# Minibinder edits against a Sphingobacterium WG repeat-containing protein

Target, a WG repeat-containing protein from Sphingobacterium: MGILDDNFHIICQPEYDHIGPFYDGRAWVIKGQKGGFVNSAFRLVIPIEYDCVEAYALGFTRVEKDGEAFYIDVHGKRIQPSDTEIAERRNAIERRNTGFFEFSS

Starting binder: SMLYFQAGGRMKPIRLEKYSQGEIERMIRKDLRDLLLYSEEEINEIVAQFRREFAEFRARVAAQ

Backbone model:
Amino acid sequence: MGILDDNFHIICQPEYDHIGPFYDGRAWVIKGQKGGFVNSAFRLVIPIEYDCVEAYALGFTRVEKDGEAFYIDVHGKRIQPSDTEIAERRNAIERRNTGFFEFSS
Amino acid sequence: SMLYFQAGGRMKPIRLEKYSQGEIERMIRKDLRDLLLYSEEEINEIVAQFRREFAEFRARVAAQ
Repeated sequence: MGILDDNFHIICQPEYDHIGPFYDGRAWVIKGQKGGFVNSAFRLVIPIEYDCVEAYALGFTRVEKDGEAFYIDVHGKRIQPSDTEIAERRNAIERRNTGFFEFSS
Repeated sequence: SMLYFQAGGRMKPIRLEKYSQGEIERMIRKDLRDLLLYSEEEINEIVAQFRREFAEFRARVAAQ
């Protein structure tokens, strides 16, 4: 979705099925069964290859690929945060959700 | 057909044709437990919500 005219209905060509919120300059995007991340200019900076994505918090995020969960920084580099950093990130994650499920044909 | 499951900032796209309903429910429960944000009672309520919404979706598709 993007803006193409004065009505603010479209800003960008729709390339993604879903886009998450921006944190740490990154927003997850979904295309088909996979996710990746865009920057604030809506350019893909972390490839669409993950089975599960999360919003960034405290400079890193958790992703899943091929049954394995691991953490990546804002550049997509795999990292191993300390247990303390993981716990602090978890506490920063918003607990409330009202729209757990969306079905599409 | 797709299910987009999101909780605690996490987004998981699930292709419905790939899994049974029971398998999807187990995936939802595991993900919610791993987040450590929900009680078992809350997880049961969220899975019950999934069941209702999935039934509604299947009925809608069948009516087309």

The structures and the effects of every edit are computed predictions, not measurements.

## The binder's strands and helices near target Phe101 and Phe103

The first variant combines p.Met2Gly, p.Phe5Asp and p.Phe50Met, and is predicted to bind far worse than the starting design, our initial incumbent. In binder strand 1, Met2 originally touches target Gln33, and Phe5 lies against target Phe100 and Phe101. Phe50, in helix 2, meets target Phe101 and Phe103. No reliable pose emerges, so new contacts are unknown, but a charge would plausibly suit this aromatic patch poorly.

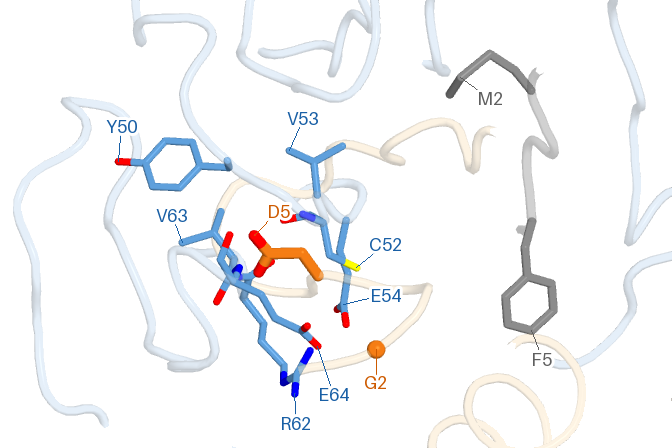
Edits p.Met2Gly and p.Phe5Asp overlaid on the earlier pose, with target Cys52, Glu54 and Arg62; old side chains are gray, new ones orange and target residues blue. Here and below, any dashes link polar atoms that lie close in one sampled model; some don't hold up in repeat predictions, and the text doesn't count them.

With p.Tyr4Asp, p.Arg15Trp and p.Phe54Arg, predicted binding is far worse. The incumbent's Tyr4 rests on target His18, Ile30 and Glu102, Arg15 (strand 2) on target Gln33, and Phe54 (helix 2) on target Phe103. The variant's placement is uncertain; trading aromatic rings for charges may remove useful packing.

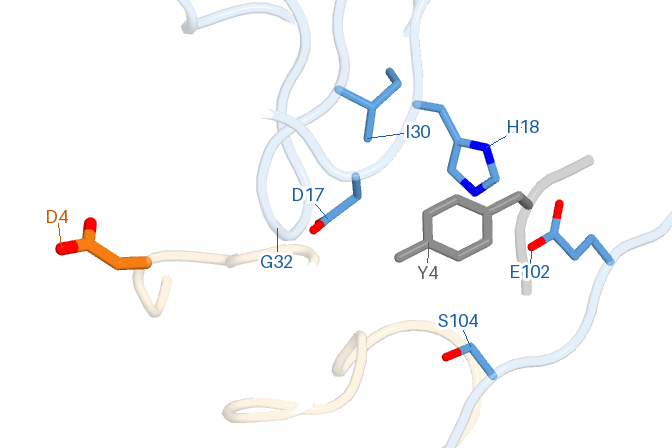
Edit p.Tyr4Asp overlaid on the earlier pose, with target His18, Ile30 and Glu102.

Together, p.Leu16Ala, p.Leu35Phe and p.Glu53Met are predicted to bind far worse. Binder Leu16, in a loop, and Glu53, in helix 2, both originally contact target Phe103, while Leu35 in helix 1 only grazes target Arg90. Without a trustworthy pose, no single edit can be blamed.

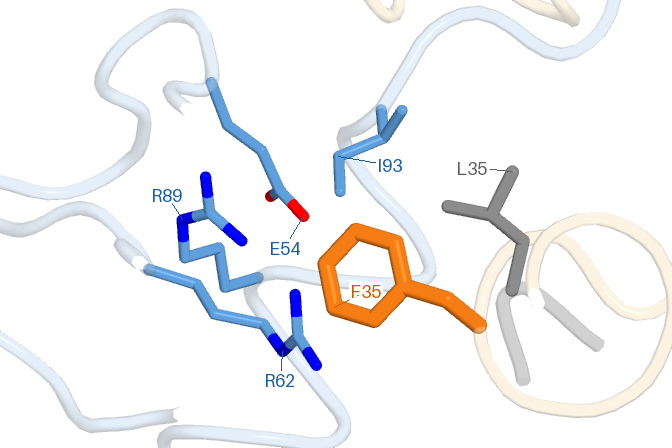
Edit p.Leu35Phe overlaid on the earlier pose, with target Glu54, Arg62, Arg89 and Ile93.

On its own, p.Phe50Ile makes predicted binding far worse. The binder's ring spans target Phe101 and Phe103, whereas the variant has no dependable pose. Isoleucine is also hydrophobic, which suggests that reach and shape matter here.

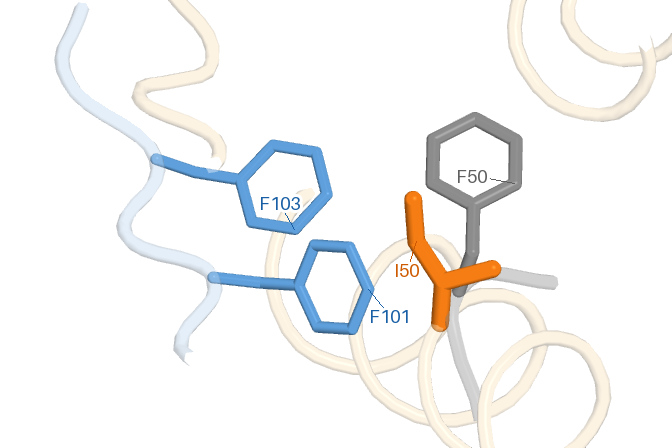
Edit p.Phe50Ile with target Phe101 and Phe103.

A variant carrying p.Ser1Thr, p.Gln6Lys and p.Phe57Ile is predicted to bind far worse. In the incumbent, terminal Ser1 brushes target Ser104 and Ser105, Gln6 in strand 1 forms a backbone hydrogen bond with target Phe100, and Phe57 in helix 2 covers target Phe103 through Ser105. Losing that ring may hurt, though the new arrangement is unresolved.

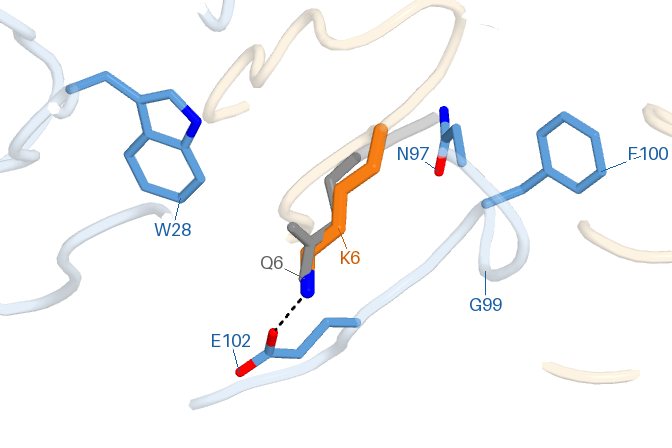
Edit p.Gln6Lys with target Trp28, Asn97, Phe100 and Glu102.

The edit p.Ile46Val is predicted to bind worse. Binder Ile46, in helix 2, nestles against target Phe100 and Phe101. Valine is just one carbon smaller, yet leaves the pose uncertain, suggesting a close fit.

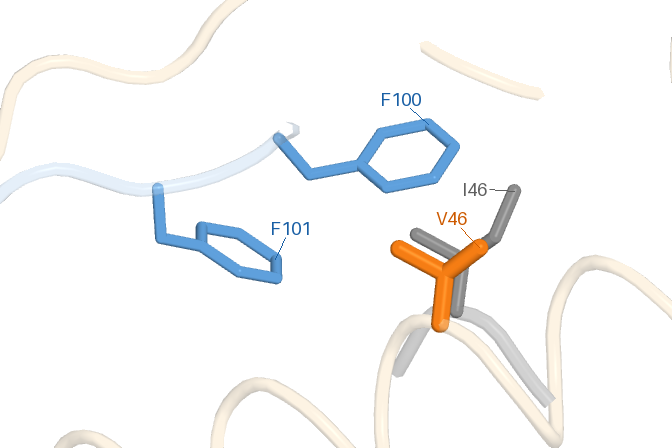
Edit p.Ile46Val with target Phe100 and Phe101.

For p.Leu16Ser, p.Ile46Phe and p.Glu53Gln, the prediction is far worse binding. All the original side chains touch the target's run of phenylalanines, and the variant cannot be placed reliably. Serine may leave a gap or phenylalanine may crowd the site, but their effects cannot be separated.

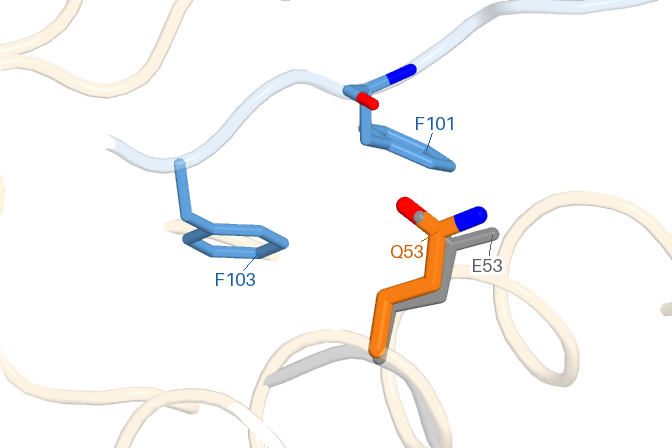
Edit p.Glu53Gln overlaid on the earlier pose, with target Phe101 and Phe103.

Combining p.Leu3Asn, p.Tyr4Arg and p.Ile28Tyr gives far worse predicted binding. Binder Leu3 (strand 1) and Ile28 (helix 1) originally meet target Phe101, with Leu3 also reaching Phe103. Adding polarity here while replacing Tyr4 probably disrupts packing, though no credible pose shows how. The starting design remains the incumbent.

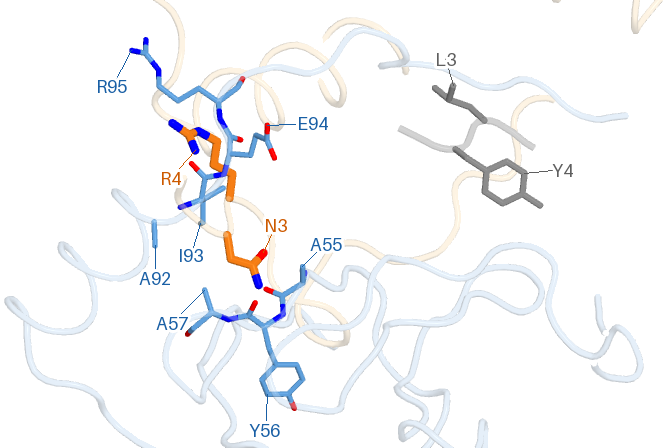
Edits p.Tyr4Arg and p.Leu3Asn overlaid on the earlier pose, with target Ala55, Tyr56, Ile93 and Arg95.

## Helix 1 and target Arg62

The edit p.Asp34Glu is predicted to bind far better. Binder Asp34, in helix 1, has no consistent target contact, but Glu34 forms a salt bridge with target Arg62, despite lying near the like-charged target Glu64. The extra methylene probably brings the charge within reach. Binder Met11 also gains packing against target Val53. This variant becomes the incumbent.

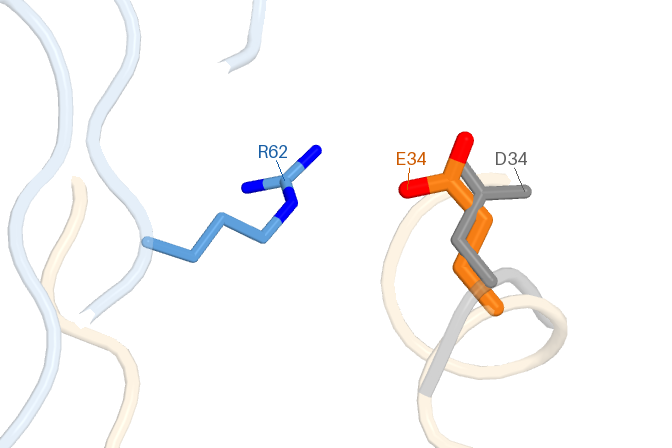
Edit p.Asp34Glu with target Arg62.

## Helix 2 and the neighboring strands

With p.Gln49Glu, predicted binding is essentially unchanged. Binder Gln49, in helix 2, leans on target Phe101, while glutamate only skims it. That contact appears to contribute little, and the incumbent keeps Gln49.

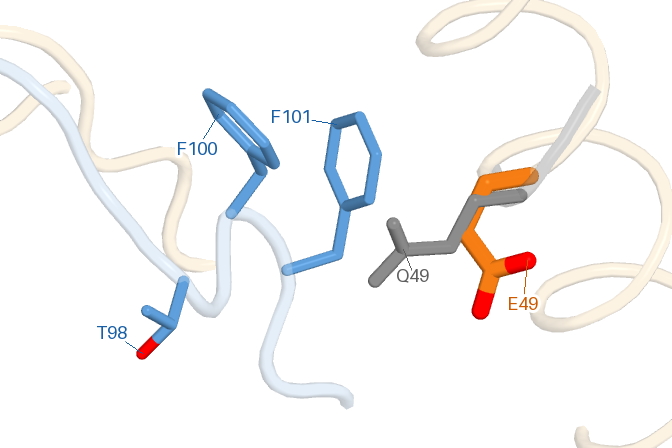
Edit p.Gln49Glu with target Thr98, Phe100 and Phe101.

The combination p.Tyr4Phe, p.Arg15Asp and p.Leu36Tyr is predicted to bind far worse. It removes a hydroxyl near target His18, reverses a charge beside target Gln33, and enlarges a binder loop residue that rests on target Arg90. With the pose uncertain, any of these could be responsible.

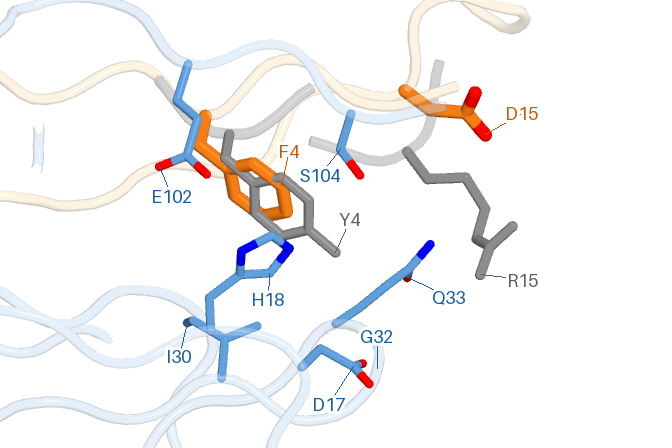
Edits p.Tyr4Phe and p.Arg15Asp with target His18, Ile30, Gln33 and Glu102.

After p.Gln49Trp, predicted binding is far worse. Glutamine's contact with target Phe101 gives way to an unresolved pose. Since the similarly sized glutamate is tolerated, tryptophan's bulk is the likely problem, even beside an aromatic partner.

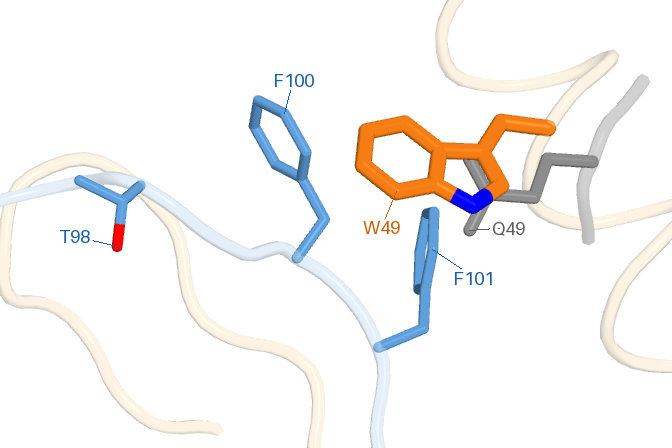
Edit p.Gln49Trp with target Thr98, Phe100 and Phe101.

A variant with p.Ser1His, p.Glu53Gln and p.Phe54Tyr is predicted to bind better. Binder His1 settles against target Ser105, which serine only brushed. Gln53 touches target Phe101 as well as Phe103, Tyr54 preserves the ring contact with Phe103, and binder Gln49 loses its contact with Phe101. Removing a charge beside aromatic rings may help, but p.Glu53Gln also appeared in a far worse combination and is never isolated. All three edits enter the incumbent.

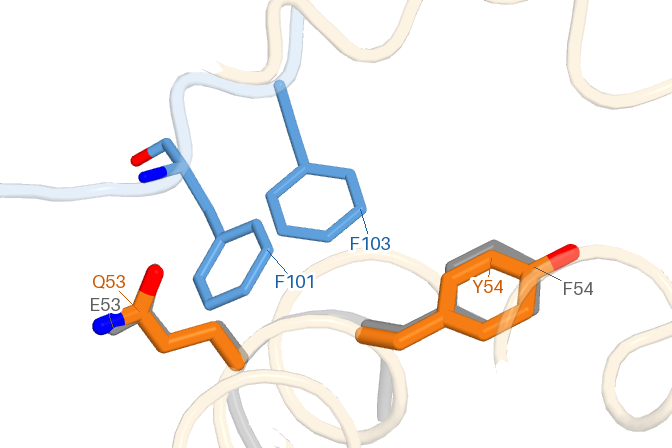
Edits p.Glu53Gln and p.Phe54Tyr with target Phe101 and Phe103.

Together, p.Arg10Lys, p.Arg15Ser and p.Leu16Met make predicted binding far worse. In binder strand 2, Arg10 lies along target Cys52, Glu54 and Arg62 and forms a salt bridge with Glu54. Lys10 holds no persistent contact, so positive charge alone may be insufficient. Ser15 also loses target Gln33, while Met16 still reaches target Phe103. Elsewhere, binder Met2, Gln6 and Gly8 lose contacts with target Gln33, Trp28 and Asn97, respectively.

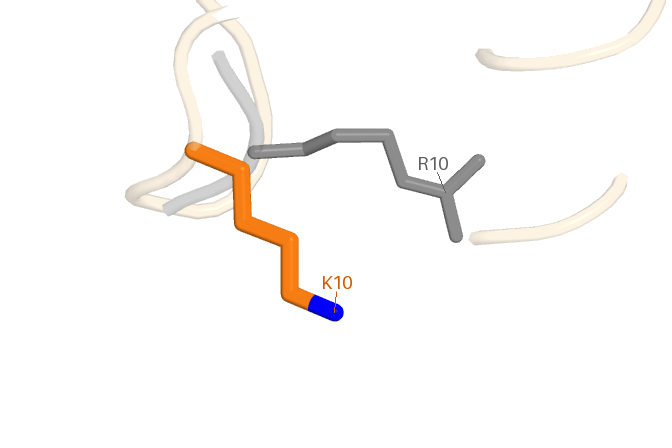
Edit p.Arg10Lys with the old binder overlaid on the new pose, where no target residue is near enough to draw.

The edit p.Phe50Val is predicted to bind far worse. Valine keeps target Phe101 but loses Phe103, and binder Phe5 and Ala7 come away from target Phe100. New contacts, including a hydrogen bond from binder Arg15 to target Gln33, evidently do not compensate. As with isoleucine, a smaller branched side chain seems unable to replace the ring.

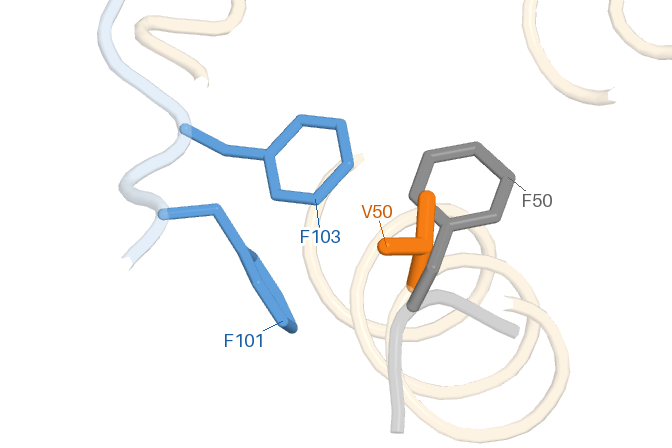
Edit p.Phe50Val with target Phe101 and Phe103.

## The rim near target Phe103 and Ser105

With p.Val61Leu, the binder is predicted to bind better. Both side chains, near the end of helix 2, make only glancing contact with target Ser105, so local contacts do not explain the gain. Elsewhere, binder Gln6 gains packing and a hydrogen bond with target Arg96, and Leu37 gains a backbone hydrogen bond to target Arg95, while Gly8 loses its bond to target Asn97. Leucine's greater helix preference may contribute. The incumbent takes on Leu61.

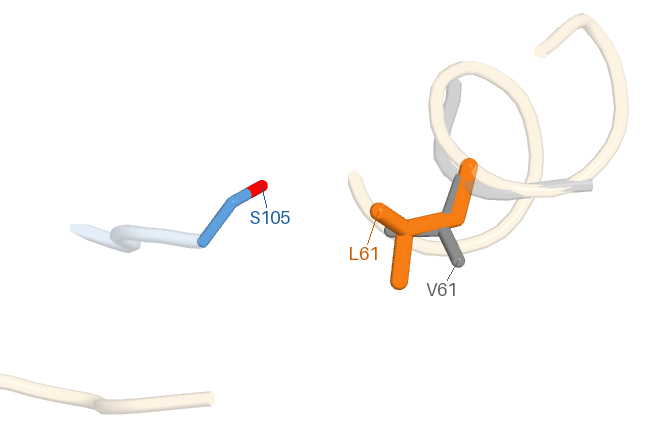
Edit p.Val61Leu with target Ser105.

Predicted binding is worse with p.Leu16Val. This binder loop position still touches target Phe103, but the new Gln6 and Leu37 interactions disappear, while the Gly8 bond returns and Tyr4 packs against target Glu102. The shorter side chain may subtly shift how the binder sits. Leu16 stays.

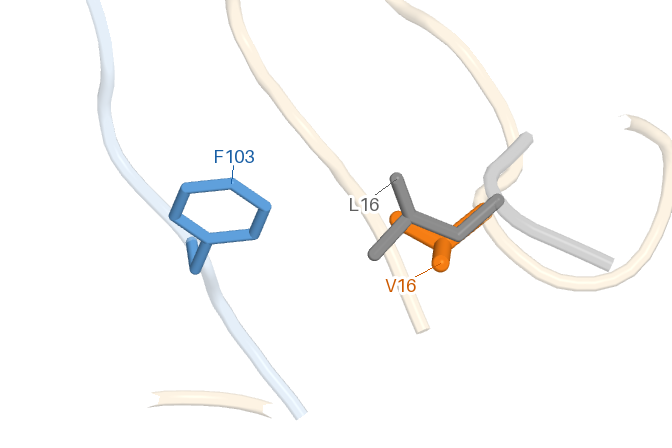
Edit p.Leu16Val with target Phe103.

## What this target wants from a binder

The best design carries p.Ser1His, p.Asp34Glu, p.Glu53Gln, p.Phe54Tyr and p.Val61Leu, and is predicted to bind far better than the start.

Its sequence: HMLYFQAGGRMKPIRLEKYSQGEIERMIRKDLRELLLYSEEEINEIVAQFRRQYAEFRARLAAQ

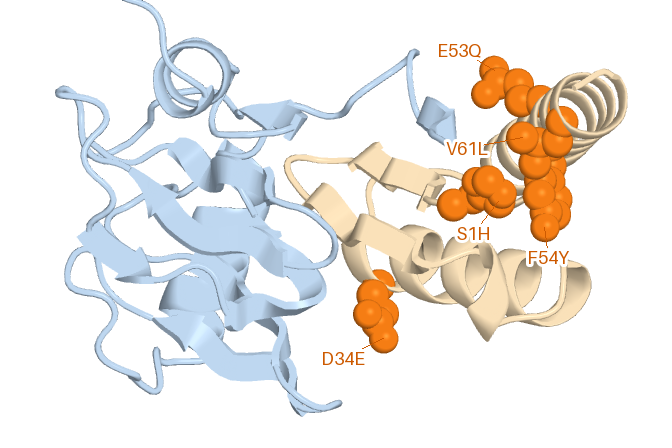
The final complex, with the target pale blue, the binder pale orange and side chains that differ from the start as orange spheres.

The predictions favor backbone pairing, with binder Met2, Tyr4 and Gln6 bonding to target Ser104, Glu102 and Phe100, and binder Gly9 and Met11 to target Ala55 and Val53. They also favor close hydrophobic packing around target Phe100, Phe101 and Phe103. Single edits support binder Phe50, Ile46 and Leu16 there; the cases for Leu3, Phe5, Phe57 and rings at positions 4 and 54 rest on contacts and combined edits.

Around that core, the modelled interface favors charges long enough to reach their partners, most clearly binder Glu34 to target Arg62. Binder Arg10, Lys12 and Glu42 pair with target Glu54, Glu64 and Arg95, respectively, and leucine is preferred over valine at binder position 61. The predictions argue against shrinking binder positions 16, 46 or 50, against tryptophan's bulk at 49 and, less directly, against replacing the core's hydrophobic side chains with charged ones.